The target is a nuclear transport factor 2 family protein from Actinomadura.

Target sequence: MTNKEIVQRALAELLTTGSTEGLRPLLSEGFVHHRPDASSTRDEWLAAVEAALTPLAGMEVEIGHLLADGEHVVLHTRRRIPDGPEIAVVDIWRIDDGLLAEAWEIIEPLAQAQTNLTWWAPTPTPAPAR

Starting antibody Fv, with heavy chain (HC) and light chain (LC) each numbered sequentially: VH: QVQLQESGPGLVAPSQSLSITCTVSGFSLTSLLFNWVRQPPGKGLEWLGMIFQEDYIEYNSALKSRLSISKDNSKSQVFLKMNSLHTDDTARYYCARTGLAPREYWGQGTTVTVSS VL: DIVLTQSPASLSASVGETVTITCRASGNVDKAVAWYQQKQGKSPQLLVYYTSKLIDGVPSRFSGSGSGTQYSLKINSLQPDDFGSYYCQHRYSVPFTFGGGTKLEIK

Structure prediction before any mutation:
Amino acid sequence: MTNKEIVQRALAELLTTGSTEGLRPLLSEGFVHHRPDASSTRDEWLAAVEAALTPLAGMEVEIGHLLADGEHVVLHTRRRIPDGPEIAVVDIWRIDDGLLAEAWEIIEPLAQAQTNLTWWAPTPTPAPAR
Amino acid sequence: QVQLQESGPGLVAPSQSLSITCTVSGFSLTSLLFNWVRQPPGKGLEWLGMIFQEDYIEYNSALKSRLSISKDNSKSQVFLKMNSLHTDDTARYYCARTGLAPREYWGQGTTVTVSS
Amino acid sequence: DIVLTQSPASLSASVGETVTITCRASGNVDKAVAWYQQKQGKSPQLLVYYTSKLIDGVPSRFSGSGSGTQYSLKINSLQPDDFGSYYCQHRYSVPFTFGGGTKLEIK
């Protein structure tokens, strides 16, 4: 299986079963999931995903891009959450020995996207201390 | 609103091929997972295969040598092709879309009769 | 391939009764079992997935249970709208086979 197919299989497994139990054997024992501000072990991450399945029932997901380079696969999605905002998500997966070994997730809520544009007007670098 | 509608040939002769088109409206075909299922008259449901997002495809192993599933995002269509038809392939054919737990959308199905 | 044996093949019951339909798998399906309702002339509708999780809008009088190779769907206090055919399906491994079906008829 290609690295793209491994990621696709993991997503298909979750959708097909509606549980994270079929996902567990596709993750390495040392799997780590990263948010910009926190990391989770395999078991912590699987528990969080399982807990989210019920409140996110009916979430629509559109894939914008699925790209692979070396050990990494990038999955770019748009998601519409029931009773919540629409979000753009980028997941970067690292595959090692046929298993999902590491992931990074970046989420941009569309409701905050305009406010976040203040980043494009950066503050000038302070002058060096004398 | 999400809708799926199958269209197929109706009557087909044995040894020939069938093609069924599932036309999807109300969401993008880059949405995640589509299944094909058939039901012979008076009988139960048989899973035929699935296509997940890009080109990840799985087939019922008993039929794999005769089946092909594909999609065309520009037309919002998913396709099922089956070669070397037998009279036993007479059935109502369904396409179904599976979303993140637990939303499923089914077409009404289209009947294909394999007979001389 | 995992074969699902569904029983009974047909069942007659009255409104208000409680019925149970069973589904036995030829191998472990690790709770990846779904249940469908199909009314005559209509497409199947998913009721239950992953053994016991109800689809939104499905009445709580429907319940699924099981583990390993044995699974069941229970319908409490049957209503007129519940009559039709029921199918189990496993989603553990390709192919995702269905049980043979149970026709639930009004007595």

All structures and effects of replacements described here come from computational prediction, not measurement.

## HC A101G

HC A101, in CDR-H3, only grazes target L53 and A57. What does A to G at position 101 do?

Predicted affinity holds about level, and the starting design remains the running best. Glycine brushes the same residues plus target G58. HC L100 gains a backbone hydrogen bond to G58 while HC L33 loses contact with target A12, changes that may offset each other.

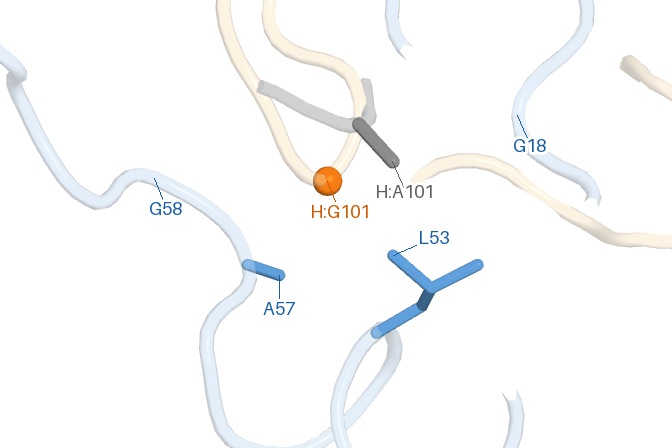
HC A101G beside target L53, A57 and G58, with the old side chain gray, the new one orange and target residues blue. In every panel, a dashed line is a polar contact in that particular model; the text follows the consensus of the predictions, so the two can differ.

## LC R91H

LC R91, in CDR-L3, lies against target T16 and hydrogen-bonds to its backbone. How does R to H at position 91 fare?

It brings a large predicted loss. Histidine keeps both interactions and adds target T17, and HC L33 now meets T16, so the contacts do not explain the drop. Arginine's length or positive charge may matter.

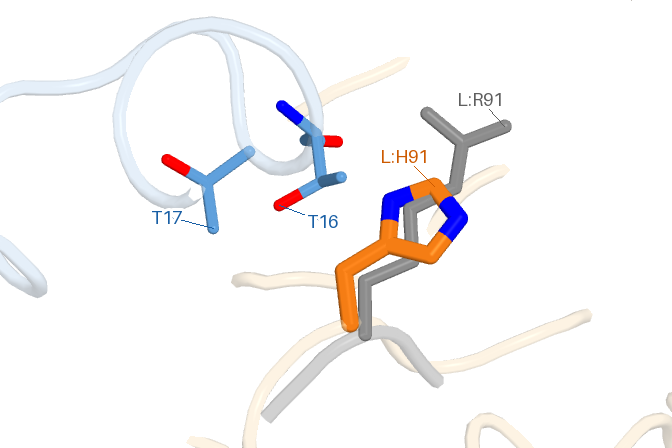
LC R91H with target T16 and T17.

## LC K53S

LC K53, in CDR-L2, forms a salt bridge with target E50 and a hydrogen bond to the backbone of target G18. What follows from K to S at position 53?

Predicted affinity falls. Serine makes no stable target contact, probably because it is too short to reach and has no charge to pair with E50. A new contact between HC F27 and target E60 does not compensate.

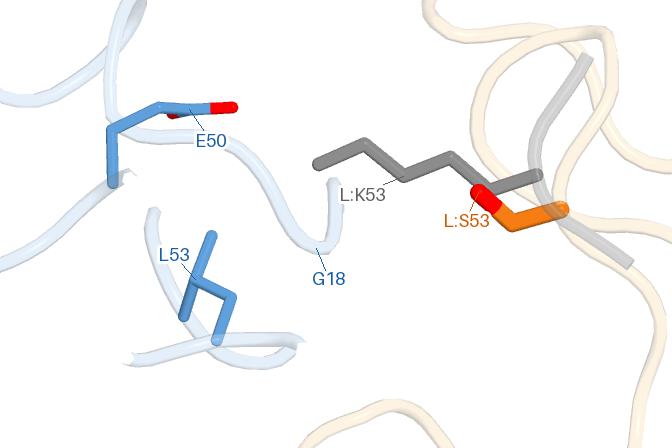
LC K53S near target G18 and E50.

## LC R91S

LC R91 contacts target T16, a helix residue, and bonds to its backbone. What about R to S at position 91?

This mutant is disfavored by the calculation, though less sharply than histidine. Serine retains both the contact and the hydrogen bond, suggesting that arginine supplies something more.

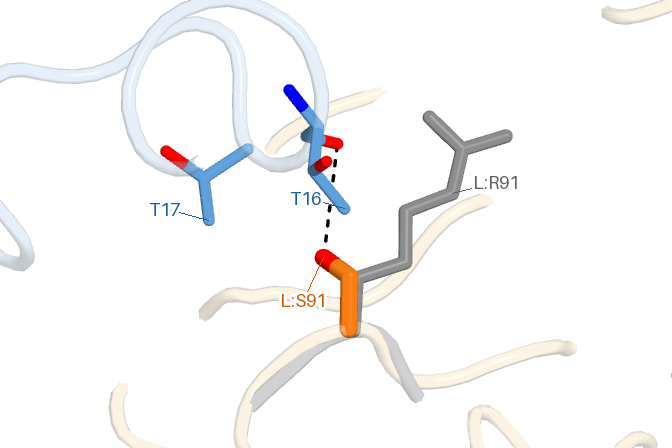
LC R91S with target T16 and T17.

## LC R91D

R to D at position 91 reverses the charge of the LC residue that bonds to target T16. What is the effect?

Predicted affinity falls steeply, and the model finds no reliable binding arrangement. Aspartate's side chain cannot ordinarily donate a hydrogen bond, and its negative charge may be unwelcome on this acidic target.

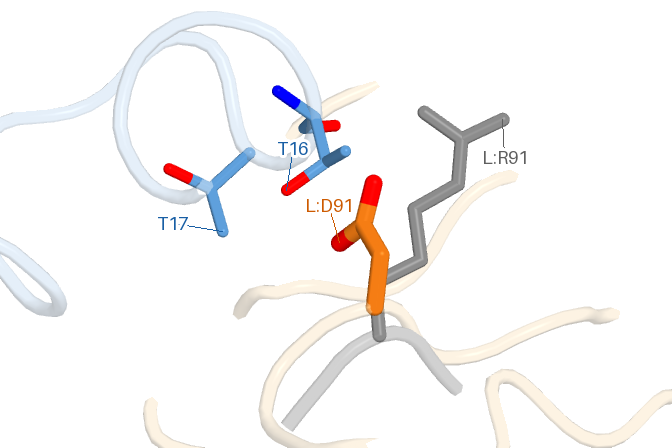
LC R91D beside target T16 and T17.

## HC I57P

HC I57, in CDR-H2, has no lasting contact with the target. Does I to P at position 57 make a difference?

The calculation strongly disfavors it and cannot place the antibody with confidence. Proline restricts the backbone and removes its amide hydrogen, so it may distort the loop carrying HC F52 and Y56, which both touch the target.

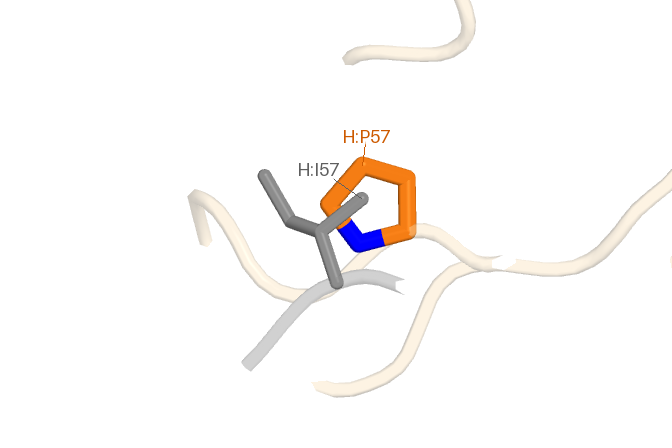
HC I57P, with no target residue close enough to be drawn.

## HC G99N

HC G99, in CDR-H3, makes only glancing contact with target L15. What comes of G to N at position 99?

There is essentially no predicted change, so the running best stands. Asparagine hydrogen-bonds to target E60 and HC L100 bonds to the backbone of target G58, but HC L33 leaves target A12. New hydrogen bonds need not help, perhaps because they replace bonds to water.

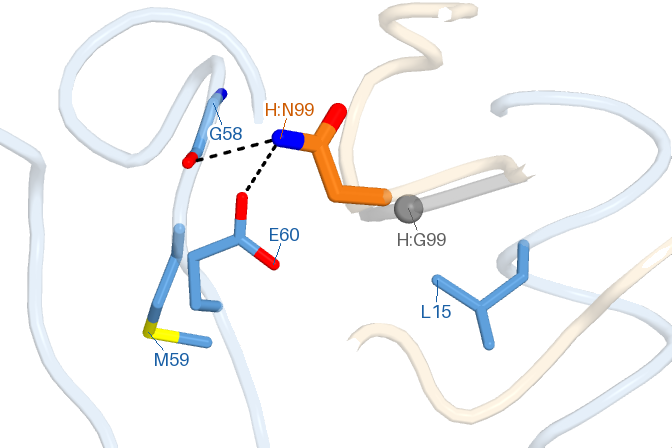
HC G99N near target L15, G58 and E60.

## HC P102N

HC P102, also in CDR-H3, makes no consistent target contact. How does P to N at position 102 compare?

The result is a predicted gain, and this mutant becomes the running best. Asparagine hydrogen-bonds to the backbone of target L15, T16 and G18, where a helix gives way to a loop. Helix ends expose unpaired backbone groups, which an amide side chain can likely satisfy and proline cannot.

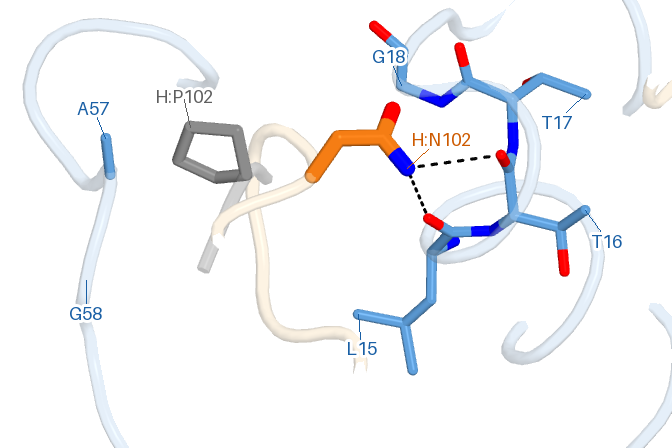
HC P102N with target L15, T16 and G18.

## HC G99T

With HC N102 in place, HC G99 still just brushes target L15. What does T in its place, G to T at position 99, do?

Predicted affinity rises, and the running best now carries both replacements. Threonine rests against target G58. In CDR-H1, HC S28 gains a hydrogen bond to target R80 and HC L29 meets target E60 and R78, while HC D55 loses its bond to target Q8.

The branched side chain may steady CDR-H3 and settle the antibody against the target's strands. Asparagine was tried without HC N102, so the two are not directly comparable.

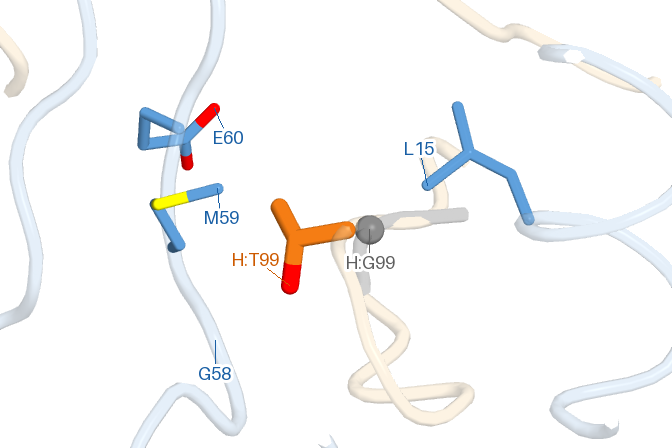
HC G99T beside target L15, G58 and E60.

## HC F52T

HC F52, in CDR-H2, covers target Q8, L11, A12 and L15 on one helix face. What happens with F to T at position 52?

A large predicted loss follows. Threonine only skims Q8 and A12, probably leaving the hydrophobic leucines poorly covered. HC E54 picks up target Q8 and L66, but CDR-H1 loses contacts with target R78, R79 and R80.

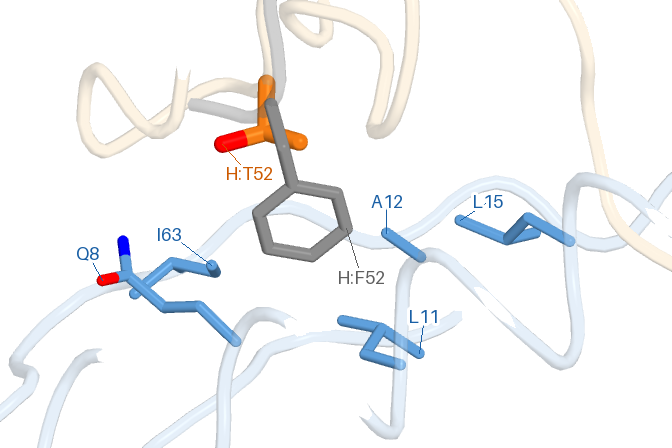
HC F52T facing target Q8, L11, A12 and L15.

## HC F27Y

HC F27, in CDR-H1, leans on target E60. How does the added hydroxyl of F to Y at position 27 play out?

The calculation is about indifferent, and phenylalanine stays. Tyrosine keeps E60 and also touches target R80, while HC Y56 loses target Q8. The shared aromatic ring seems to be sufficient here.

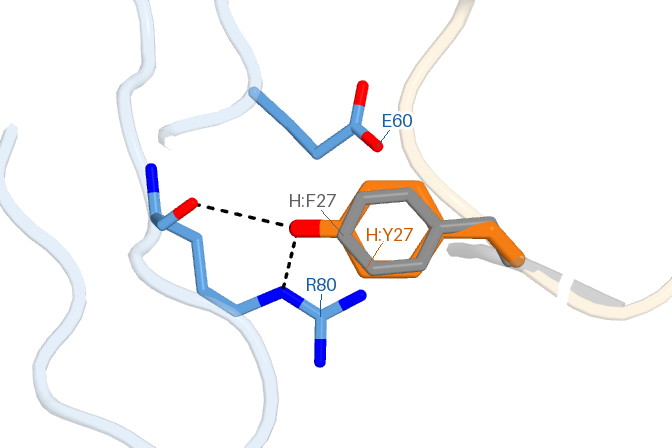
HC F27Y with target E60 and R80.

## HC F52R

HC F52 sits on the helix patch formed by target Q8, L11, A12 and L15. What is the result of F to R at position 52?

Predicted affinity drops sharply, and no dependable complex emerges. Arginine is large, but would probably bury a charge against leucines. Taken with threonine, this suggests that the site needs both bulk and hydrophobicity.

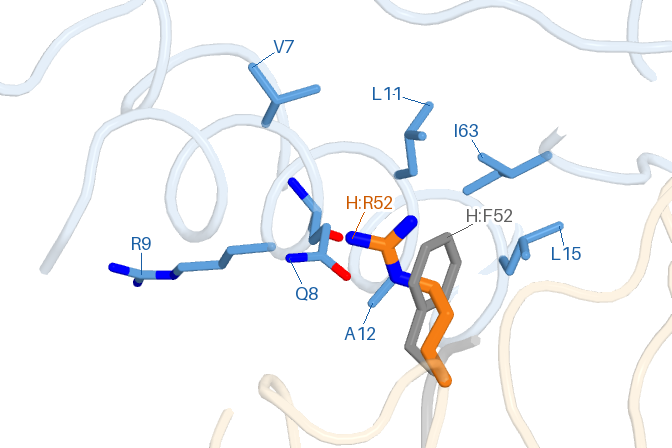
HC F52R laid onto the earlier design's pose, near target Q8, L11, A12 and L15.

## HC Y56P

HC Y56, in CDR-H2, lies along target Q8, R9 and A12. What does Y to P at position 56 bring?

It is heavily disfavored by the calculation. Proline holds no stable target contact, and CDR-H1 loses interactions with target E60, R79 and R80. The missing ring, a distorted loop or both could be responsible.

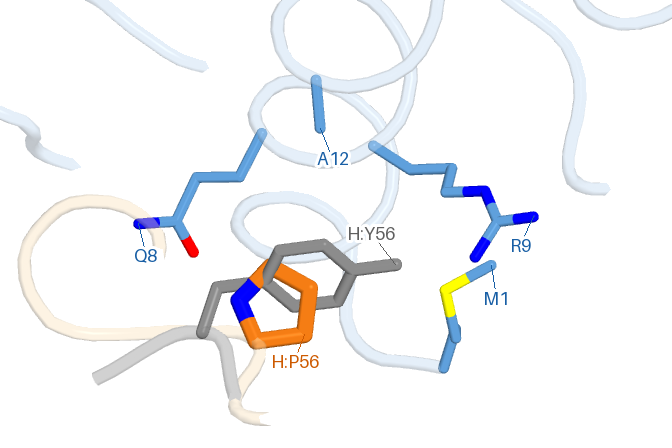
HC Y56P near target Q8, R9 and A12.

## HC L100F

HC L100, in CDR-H3, nestles among target L14, L15, L53, L56 and M59, and its backbone bonds to that of target G58. How does L to F at position 100 fare?

The outcome is a predicted loss. Phenylalanine keeps all these contacts, although HC R103 loses target A57. The larger, rigid ring may fit this hydrophobic pocket less well and nudge the loop outward.

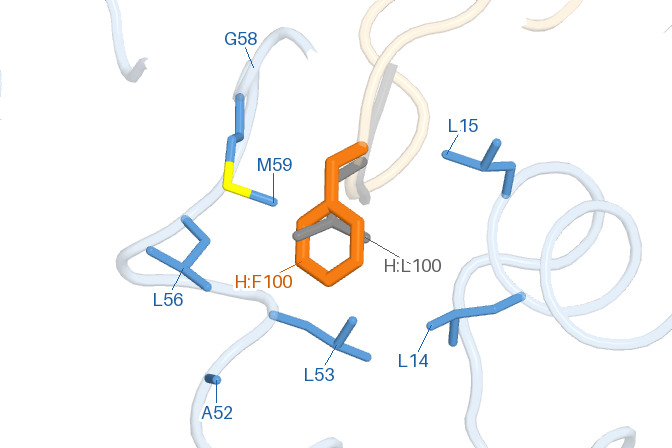
HC L100F among target L14, L15, L53, L56 and M59.

## LC K53R

LC K53 pairs with target E50 and bonds to the backbone of target G18. What about K to R at position 53?

Predicted affinity is roughly unchanged, and lysine is retained. Arginine preserves both interactions. Given the serine result, a long, positive side chain appears to be what counts.

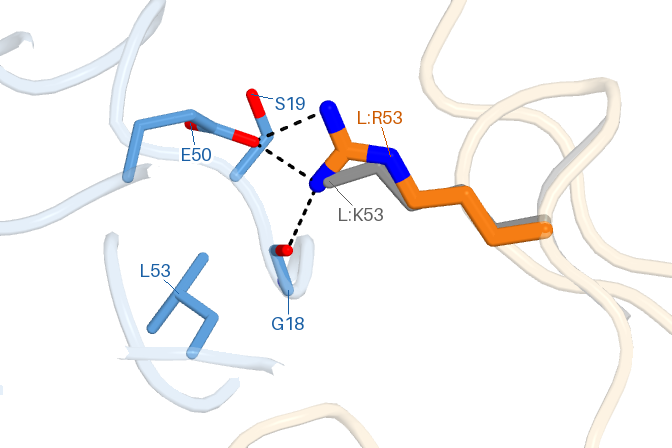
LC K53R with target G18 and E50.

## LC R91G

LC R91 still touches target T16 and bonds to its backbone. R to G at position 91 removes the side chain; what follows?

The predicted loss is large, with no trustworthy placement of the antibody. Glycine may leave a gap and loosen CDR-L3. Every replacement tried here is shorter than arginine and lacks its firm positive charge, so either property could matter.

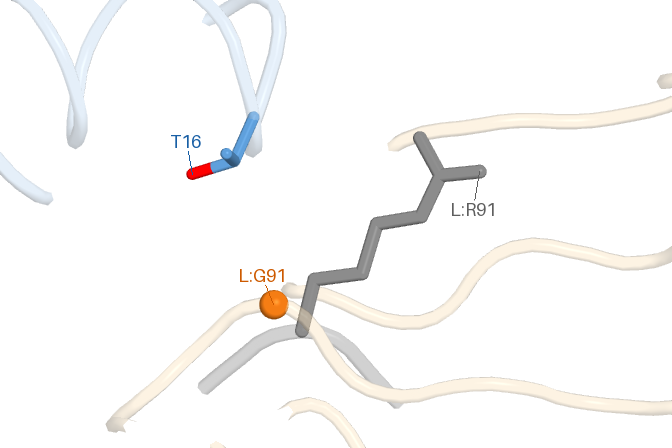
LC R91G beside target T16.

## The overall best design

The best design combines P to N at HC position 102 with G to T at HC position 99. It shows a large predicted gain over the start, and its interface is modelled with confidence.

Final sequence: VH: QVQLQESGPGLVAPSQSLSITCTVSGFSLTSLLFNWVRQPPGKGLEWLGMIFQEDYIEYNSALKSRLSISKDNSKSQVFLKMNSLHTDDTARYYCARTTLANREYWGQGTTVTVSS VL: DIVLTQSPASLSASVGETVTITCRASGNVDKAVAWYQQKQGKSPQLLVYYTSKLIDGVPSRFSGSGSGTQYSLKINSLQPDDFGSYYCQHRYSVPFTFGGGTKLEIK

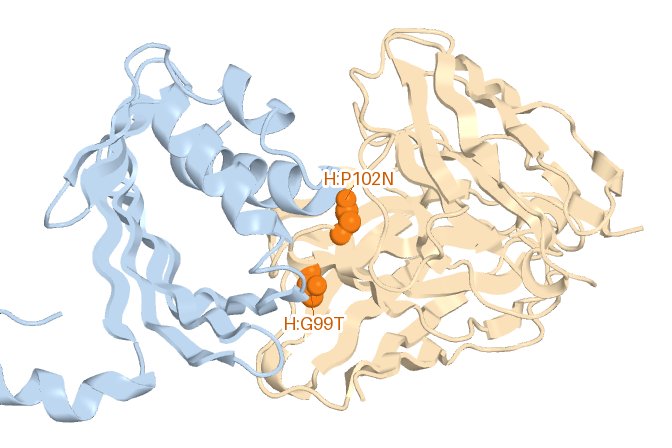
The final complex, with the target pale blue, the antibody pale orange and the side chains that differ from the start as orange spheres.

## What this target wants

The predictions favor hydrophobic side chains of the right shape around target L15: phenylalanine at HC 52 on the helix face, and leucine at HC 100 in the adjoining pocket. Tyrosine at HC 56 extends the helix contact, and either phenylalanine or tyrosine serves at HC 27.

Polar groups are favored where the target offers backbone or charged partners. These are asparagine at HC 102 for the helix end, arginine at LC 91 by target T16, and lysine or arginine at LC 53 for target G18 and E50. With HC N102 present, threonine is preferred to glycine at HC 99, next to target G58.

The calculation disfavors proline at HC 56 or 57, small or charged residues at HC 52, a bulkier ring at HC 100, and shortening the basic side chains at LC 53 and 91.